# Fitting a helical minibinder to NADH-quinone oxidoreductase subunit C

The site on NADH-quinone oxidoreductase subunit C posed a problem of mixed chemistry. Aromatic and aliphatic side chains lay among glutamates, lysines and exposed backbone groups, so a binder had to cover greasy surface while supplying partners for the polar atoms beside it.

Target sequence: MEEHVQLTPLERYVTRIGEKFGESAIENAYINELAKHVPTLVIQKEQWKEVARFLKEDESLHFEYLSNLHGIDYEDRMEMYYHFYSYKHRQNLAVKIVLPRENPSVCSVAEIWGGADWSERETYDLLGIHFAGHPNLTRIMLPDDWVGYPLRKDYVEYDEEV

Starting binder sequence: QKFSEEEIEEIVEEFIEDFKEVLKKLKKLMSKGDNSEKKRYMIMVRFLRTRQAVIELIHELLYEEQ

Modelled complex:
Amino acid sequence: MEEHVQLTPLERYVTRIGEKFGESAIENAYINELAKHVPTLVIQKEQWKEVARFLKEDESLHFEYLSNLHGIDYEDRMEMYYHFYSYKHRQNLAVKIVLPRENPSVCSVAEIWGGADWSERETYDLLGIHFAGHPNLTRIMLPDDWVGYPLRKDYVEYDEEV
Amino acid sequence: QKFSEEEIEEIVEEFIEDFKEVLKKLKKLMSKGDNSEKKRYMIMVRFLRTRQAVIELIHELLYEEQ
């Protein structure tokens, strides 16, 4: 009996998301060979919340866990990275969202994965990325009157007073 | 000089764990109303910037499209 040719996890994710949202929702797709071959999708930021909801709710995807998120300031743009795991399917996925450097904003996923709540607040606090629809997007690490976002590449540290 | 992927992951995991403990200590001190509060925030900012530099190194080595 011949085995049926199966799609790779990346190919399945691309196919499933493309069927639901159209090919333009995925700006790029690749395998990170150094990080245990984690499939990575670059998702259009305007589609991110609906794609994210689909990642969790679709039975063939079923990404129950958001294991990590972080942001990076590349000076000419900002990027958000999300790492997901599906316990049901024993599969991982990384998602990258490219943001403009000016007024960086992306939809919150805190209502989809509760674990994102604190991490989005930290990212806002330290990088100044806004998470639209977050229930309480205020500083969590620094005081409310702190000036600036310390993890930005153009951040100027406070001078010590004599 | 390059580190292996496994070595980099271990370094970052250890740094993150140590940083979480520093954050717990700083949050506790801030709730006590110490008059050196601004200096503690400035120290915390330096630790956070160091953490970010490590995250960016790991990201460049492990998560970027080659």

The 66-residue binder lay across the site mainly through its second helix and C-terminal tail. Every structure and binding outcome here came from prediction, and none from experiment. Each candidate was made from the best design so far and compared with it.

## The second helix and its flanks

The first candidate, V45A+R46A+E65F, came out far behind in the prediction. Binder Val45 had nestled against the target's Leu142, Trp146 and Pro150, Arg46 had paired with target Glu157, and Glu65 had hydrogen-bonded to target Asn28. No reliable complex emerged. The alanines plausibly cost both packing and charge pairing, though no mutation could be blamed individually.

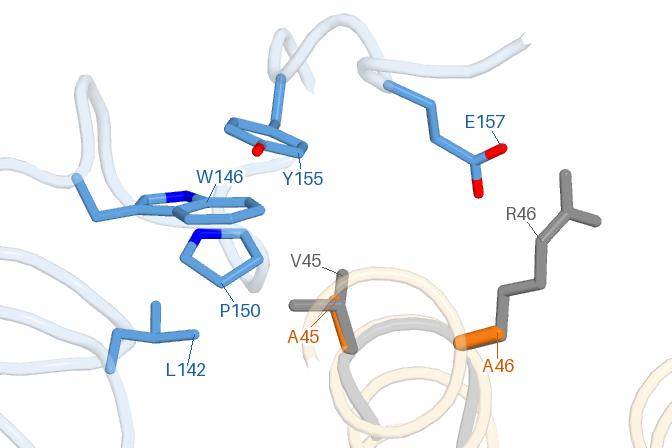
V45A and R46A near target Leu142, Trp146, Pro150 and Glu157, with old side chains gray, new ones orange and target residues blue. Each close-up shows one of several predicted models, with close polar atoms joined by dashes; a bond that most other predictions lack is treated as absent in the text.

Y41F+M42V+L48P+L62K was predicted to be strongly deleterious, and its placement was uncertain. All these binder positions had made nonpolar contacts, with Leu48 resting on the target's Leu126 and Met141. Proline lacks the backbone NH that a helix needs, making L48P a reasonable but unproven suspect.

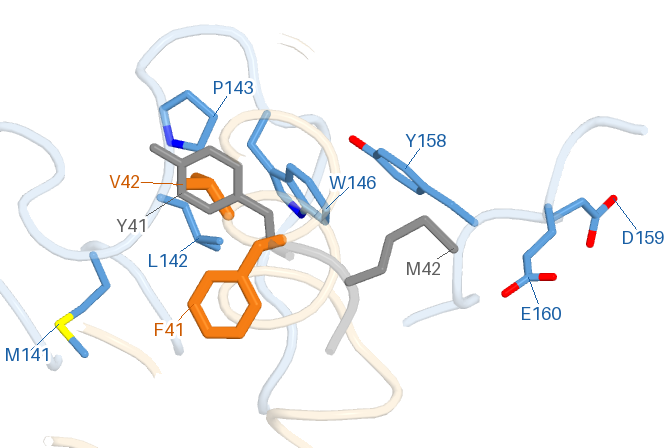
Y41F and M42V, overlaid on the earlier pose, near target Leu142, Trp146 and Tyr158.

With E5M+R46N+Q52A+Y63H, the prediction fell far behind and offered no dependable binding mode. Asparagine could not keep binder Arg46's salt bridge, nor alanine the hydrogen bond from Gln52 to the target's Gly71 backbone. Those losses may have mattered, as may the changes to binder Glu5 and Tyr63, which had touched target Leu34 and His83, respectively.

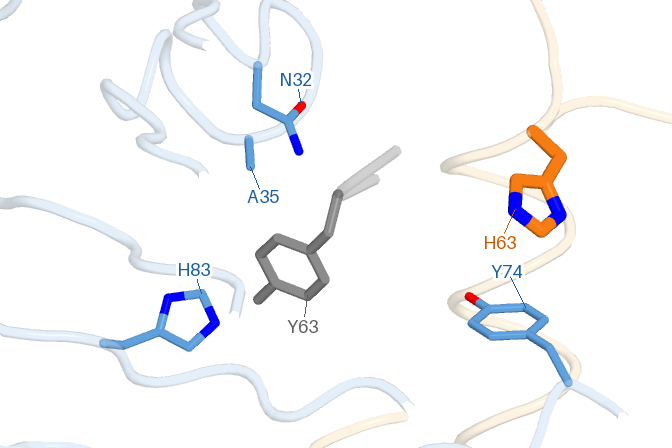
Y63H, overlaid on the earlier pose, near target Asn32, Ala35 and His83.

## The helix end and the target's strands

L23V+I55N+H59F+E65M came out behind in the prediction. Binder position 23 lay outside the interface, but Asn55 gave up isoleucine's contact with target His70. Phe59 covered the target's His70, Ile72 and Tyr81 without histidine's hydrogen bonds, and Met65 traded target Asn28 and Tyr30 for Leu34. Binder Tyr63 also lost contacts, so the damage may have been distributed.

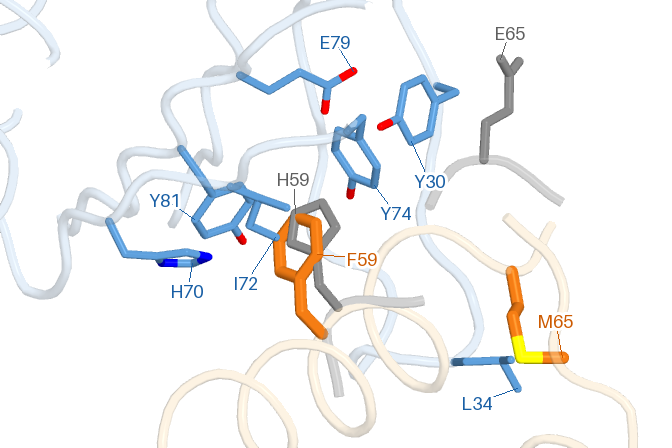
H59F and E65M near target Tyr30, Leu34, His70, Ile72 and Tyr81.

H59Y alone was predicted to be beneficial and was carried forward. Binder His59 had hydrogen-bonded to the target's His70 and Tyr81. Tyrosine gave up those bonds but packed against both rings and Ile72, while reaching target His83 for packing and a new hydrogen bond. A longer aromatic side chain with a polar tip appeared to suit this partly polar surface.

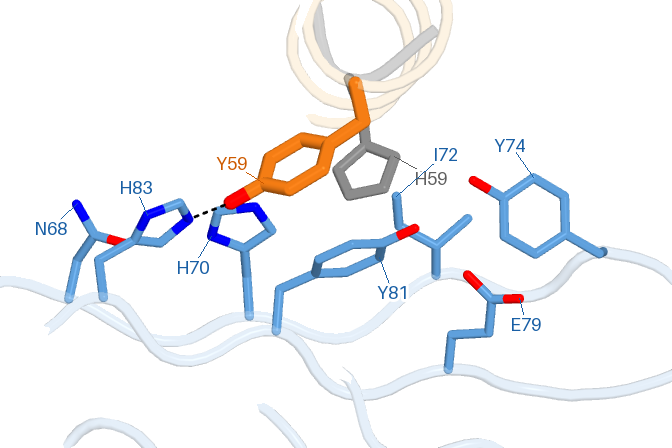
H59Y among target His70, Ile72, Tyr81 and His83.

The prediction put A53K+L61V+L62F+E64Q ahead, and all four mutations were kept. Binder Phe62 covered target Leu34 and Ala35 as leucine had, while Val61 gained a backbone hydrogen bond to target Asn32. Gln64 replaced a salt bridge to target Lys96 with a hydrogen bond and removed a negative charge beside target Glu79. Binder Lys53 made no lasting contact, but Lys28 found target Glu161. The credit belonged to the set.

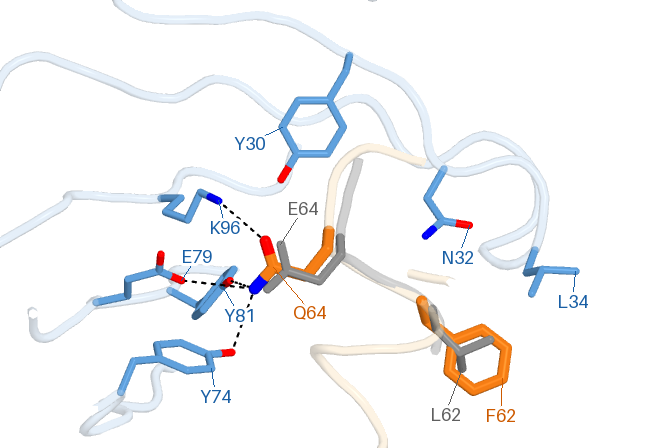
E64Q and L62F near target Asn32, Leu34, Glu79 and Lys96.

E56K+Y59H+E60D+Y63F was predicted to be neutral and was not adopted. Binder Lys56 put a positive charge beside target Lys153, formerly a salt-bridge partner, and His59 no longer reached target His83. Phe63 lost target Val38. New contacts from binder Lys56 and Asp60 to target Tyr74 may have compensated.

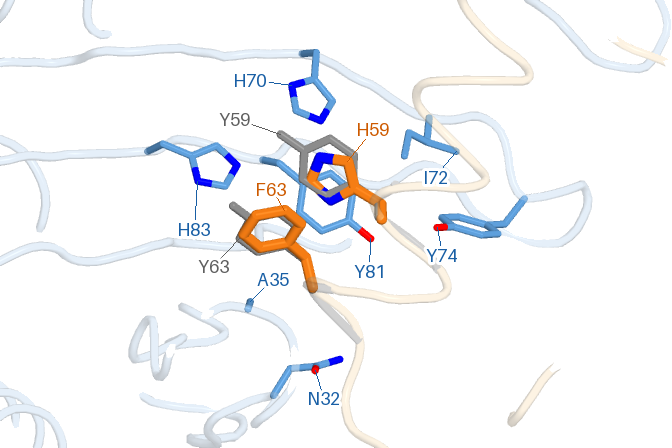
Y63F and Y59H near target His70, Ile72, Tyr81 and His83.

## The target's C-terminal loop

M42I+M44F+E56Q left the prediction essentially level and was set aside. Binder Ile42 stayed on target Tyr158 while exchanging Glu160 for Val162, and Phe44 met target Met141 as methionine had. Gln56 hydrogen-bonded to target Lys153 in place of the salt bridge. Similar contacts through different side chains probably explained the tie.

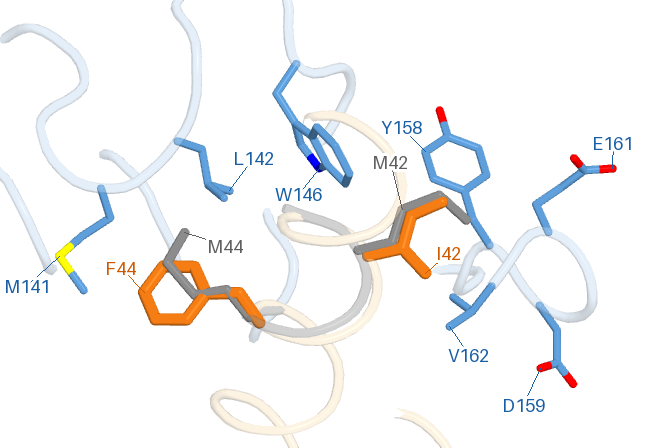
M42I and M44F near target Met141, Tyr158 and Val162.

Next, K38L+Y41L+E65P came out ahead in the prediction and became the best design so far. Binder position 38 moved from target Tyr158 to Trp146, whose broad ring is a natural partner for leucine. Leu41 kept the target's Pro143 and Trp146 but lost Leu142. In the binder's tail, Pro65 stayed on target Tyr30 without the hydrogen bond to Asn28. Better packing around the tryptophan or a stiffer tail could have helped.

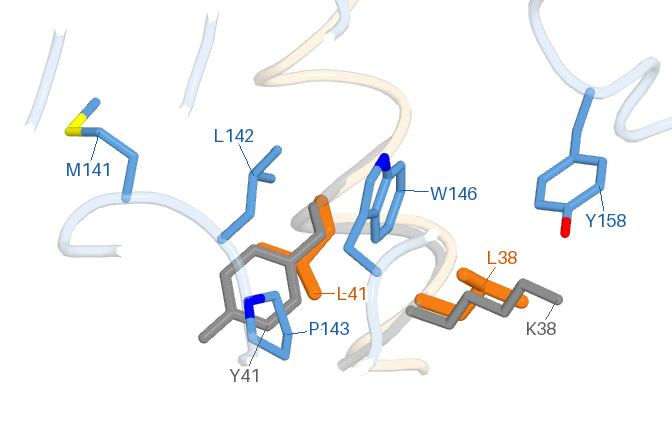
Y41L and K38L near target Leu142, Pro143, Trp146 and Tyr158.

M42L+M44F+R46K+R49K looked conservative but was predicted to be severely deleterious. Binder Lys46 lost target Glu157. Lys49 kept its salt bridge to that glutamate but lost arginine's hydrogen bond to the target's Pro150 backbone and its packing on Leu151 and Tyr155. The pose shifted, and binder Leu42 left target Glu160. Since Phe44 had appeared in a neutral candidate, the lysines were likelier culprits: arginine's flat guanidinium group offers hydrogen bonds and packing that charge alone cannot replace.

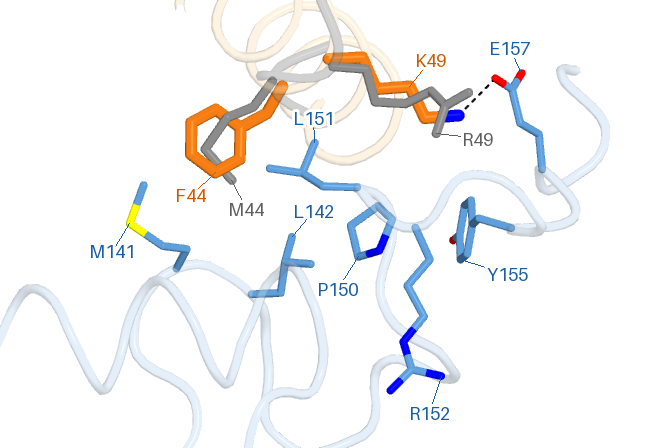
R49K and M44F near target Met141, Pro150, Leu151, Tyr155 and Glu157.

## Ring contacts along the second helix

On its own, Y59H came out far behind in the prediction. Binder His59 hydrogen-bonded to target His70 but lost His83, and binder Tyr63 and Gln64 lost contacts with target Val38 and Tyr81, respectively. Tyrosine therefore seemed to support its neighbors too. The same reversion had been tolerated earlier, with other mutations and on a different background, so its cost apparently depended on context.

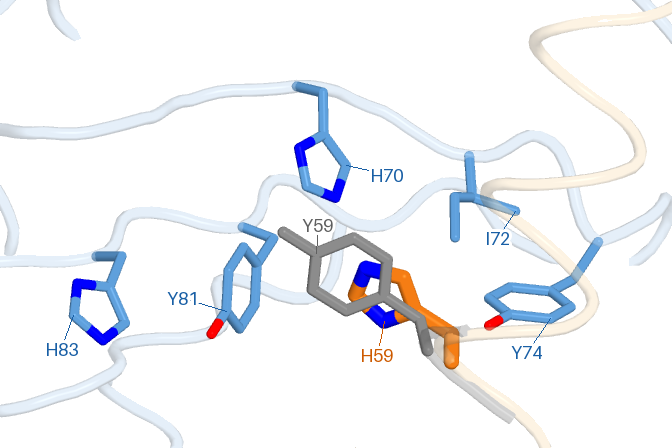
Y59H among target His70, Ile72, Tyr81 and His83.

Q1N+L41Y+E60D was predicted to be deleterious. Binder Asn1 only grazed target Leu34, Tyr41 regained target Leu142, and Asp60 added a hydrogen bond to target Tyr74. These added contacts did not explain the decline, and the role of position 41 remained unresolved.

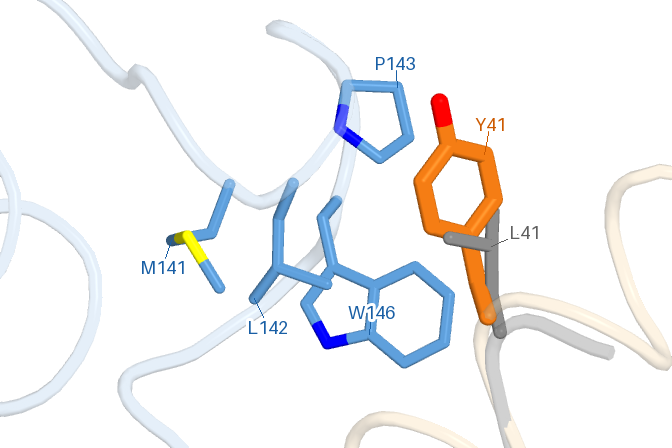
L41Y near target Leu142, Pro143 and Trp146.

The single mutation F62I fell behind in the prediction. Binder Phe62 had spanned the target's Leu34 and Ala35. Isoleucine packed only on Ala35, though its backbone hydrogen-bonded to target Asn32, and binder Arg49 lost target Tyr155. Leucine had been able to touch Leu34 as well, so isoleucine's shape, branched close to the backbone, may have been the difficulty.

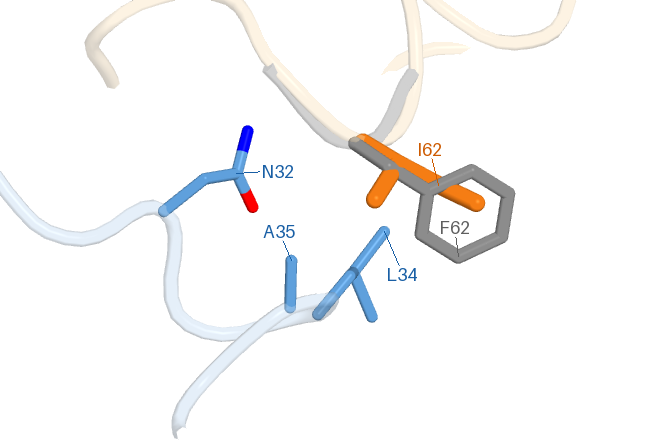
F62I near target Asn32, Leu34 and Ala35.

## The tail and the methionine contact

Q64E made no appreciable difference to the prediction, and glutamine stayed. Binder Glu64 restored the salt bridge to target Lys96, but sat near the negative target Glu79 and lost the hydrogen bond to Tyr74. These effects plausibly cancelled, suggesting that E64Q had not driven the earlier gain by itself.

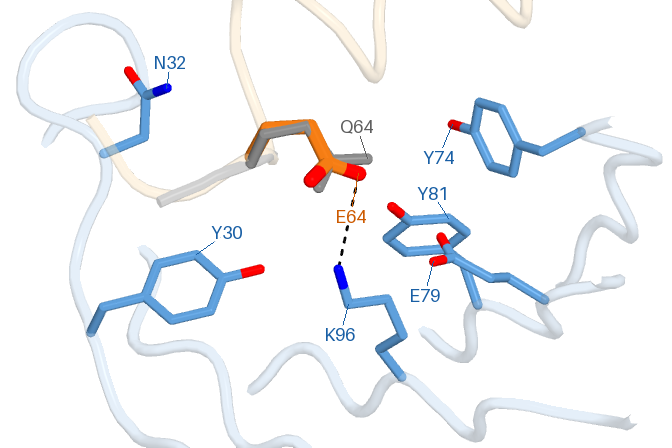
Q64E near target Tyr74, Glu79, Tyr81 and Lys96.

For M44I+R49L+Y63E+Q66R, the predicted effect was strongly deleterious, with no trustworthy complex to inspect. Leucine could supply neither binder Arg49's salt bridge nor its hydrogen bond to the target backbone. Glu63 put a charge where tyrosine had lain against the target's Val38, His83 and Ala94. Either change could have been costly, and those at binder positions 44 and 66 could not be judged separately.

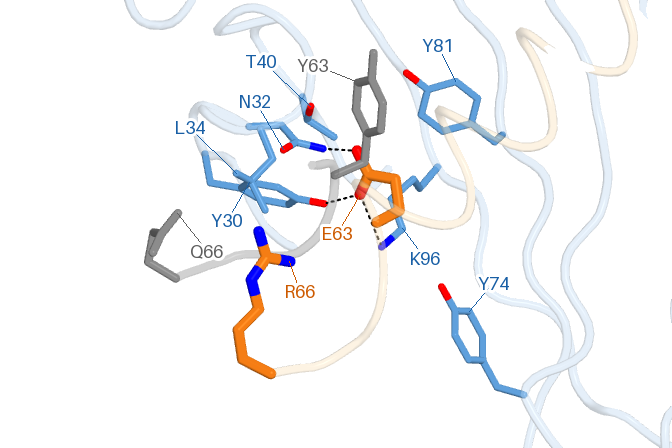
Y63E and Q66R near target Tyr30, Asn32 and Leu34.

M44L was predicted to be neutral and was not retained. Binder Met44 had rested against target Met141, whereas leucine only brushed it. That contact evidently contributed little to the prediction.

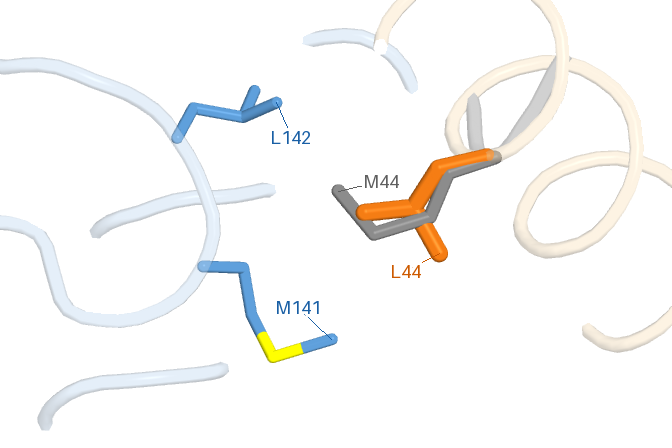
M44L near target Met141 and Leu142.

## The whole interface

The best design overall carried K38L+Y41L+A53K+H59Y+L61V+L62F+E64Q+E65P. It came out far ahead of the start in the prediction, with a confidently modelled interface.

Final binder sequence: QKFSEEEIEEIVEEFIEDFKEVLKKLKKLMSKGDNSELKRLMIMVRFLRTRQKVIELIYEVFYQPQ

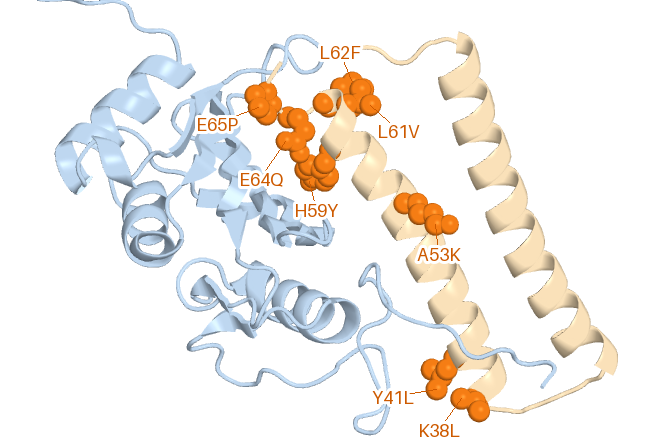
The final complex, with the target pale blue, the binder pale orange and side chains that differ from the start shown as orange spheres.

The predictions favored aromatic side chains at the end of the binder's second helix: tyrosine at 59, reaching across the target's strands to His83, and phenylalanine rather than isoleucine at 62, over target Leu34 and Ala35. Single mutations supported both preferences.

Evidence elsewhere came mostly from combinations. It favored nonpolar residues at binder positions 38, 41, 45 and 48, facing the target's Trp146, Pro143, Leu142 and Met141, and arginines at 46 and 49, facing target Glu157. The favored designs also kept binder Gln52 against the target backbone, Ile55 on target His70 and Tyr63 on target His83. Binder position 44 accepted methionine or leucine, and 64 accepted glutamine or glutamate.

The predictions argued against shortening Tyr59 to histidine and, less directly, against replacing the arginines even with lysine, putting proline inside the binding helix or placing charges on its nonpolar contacts.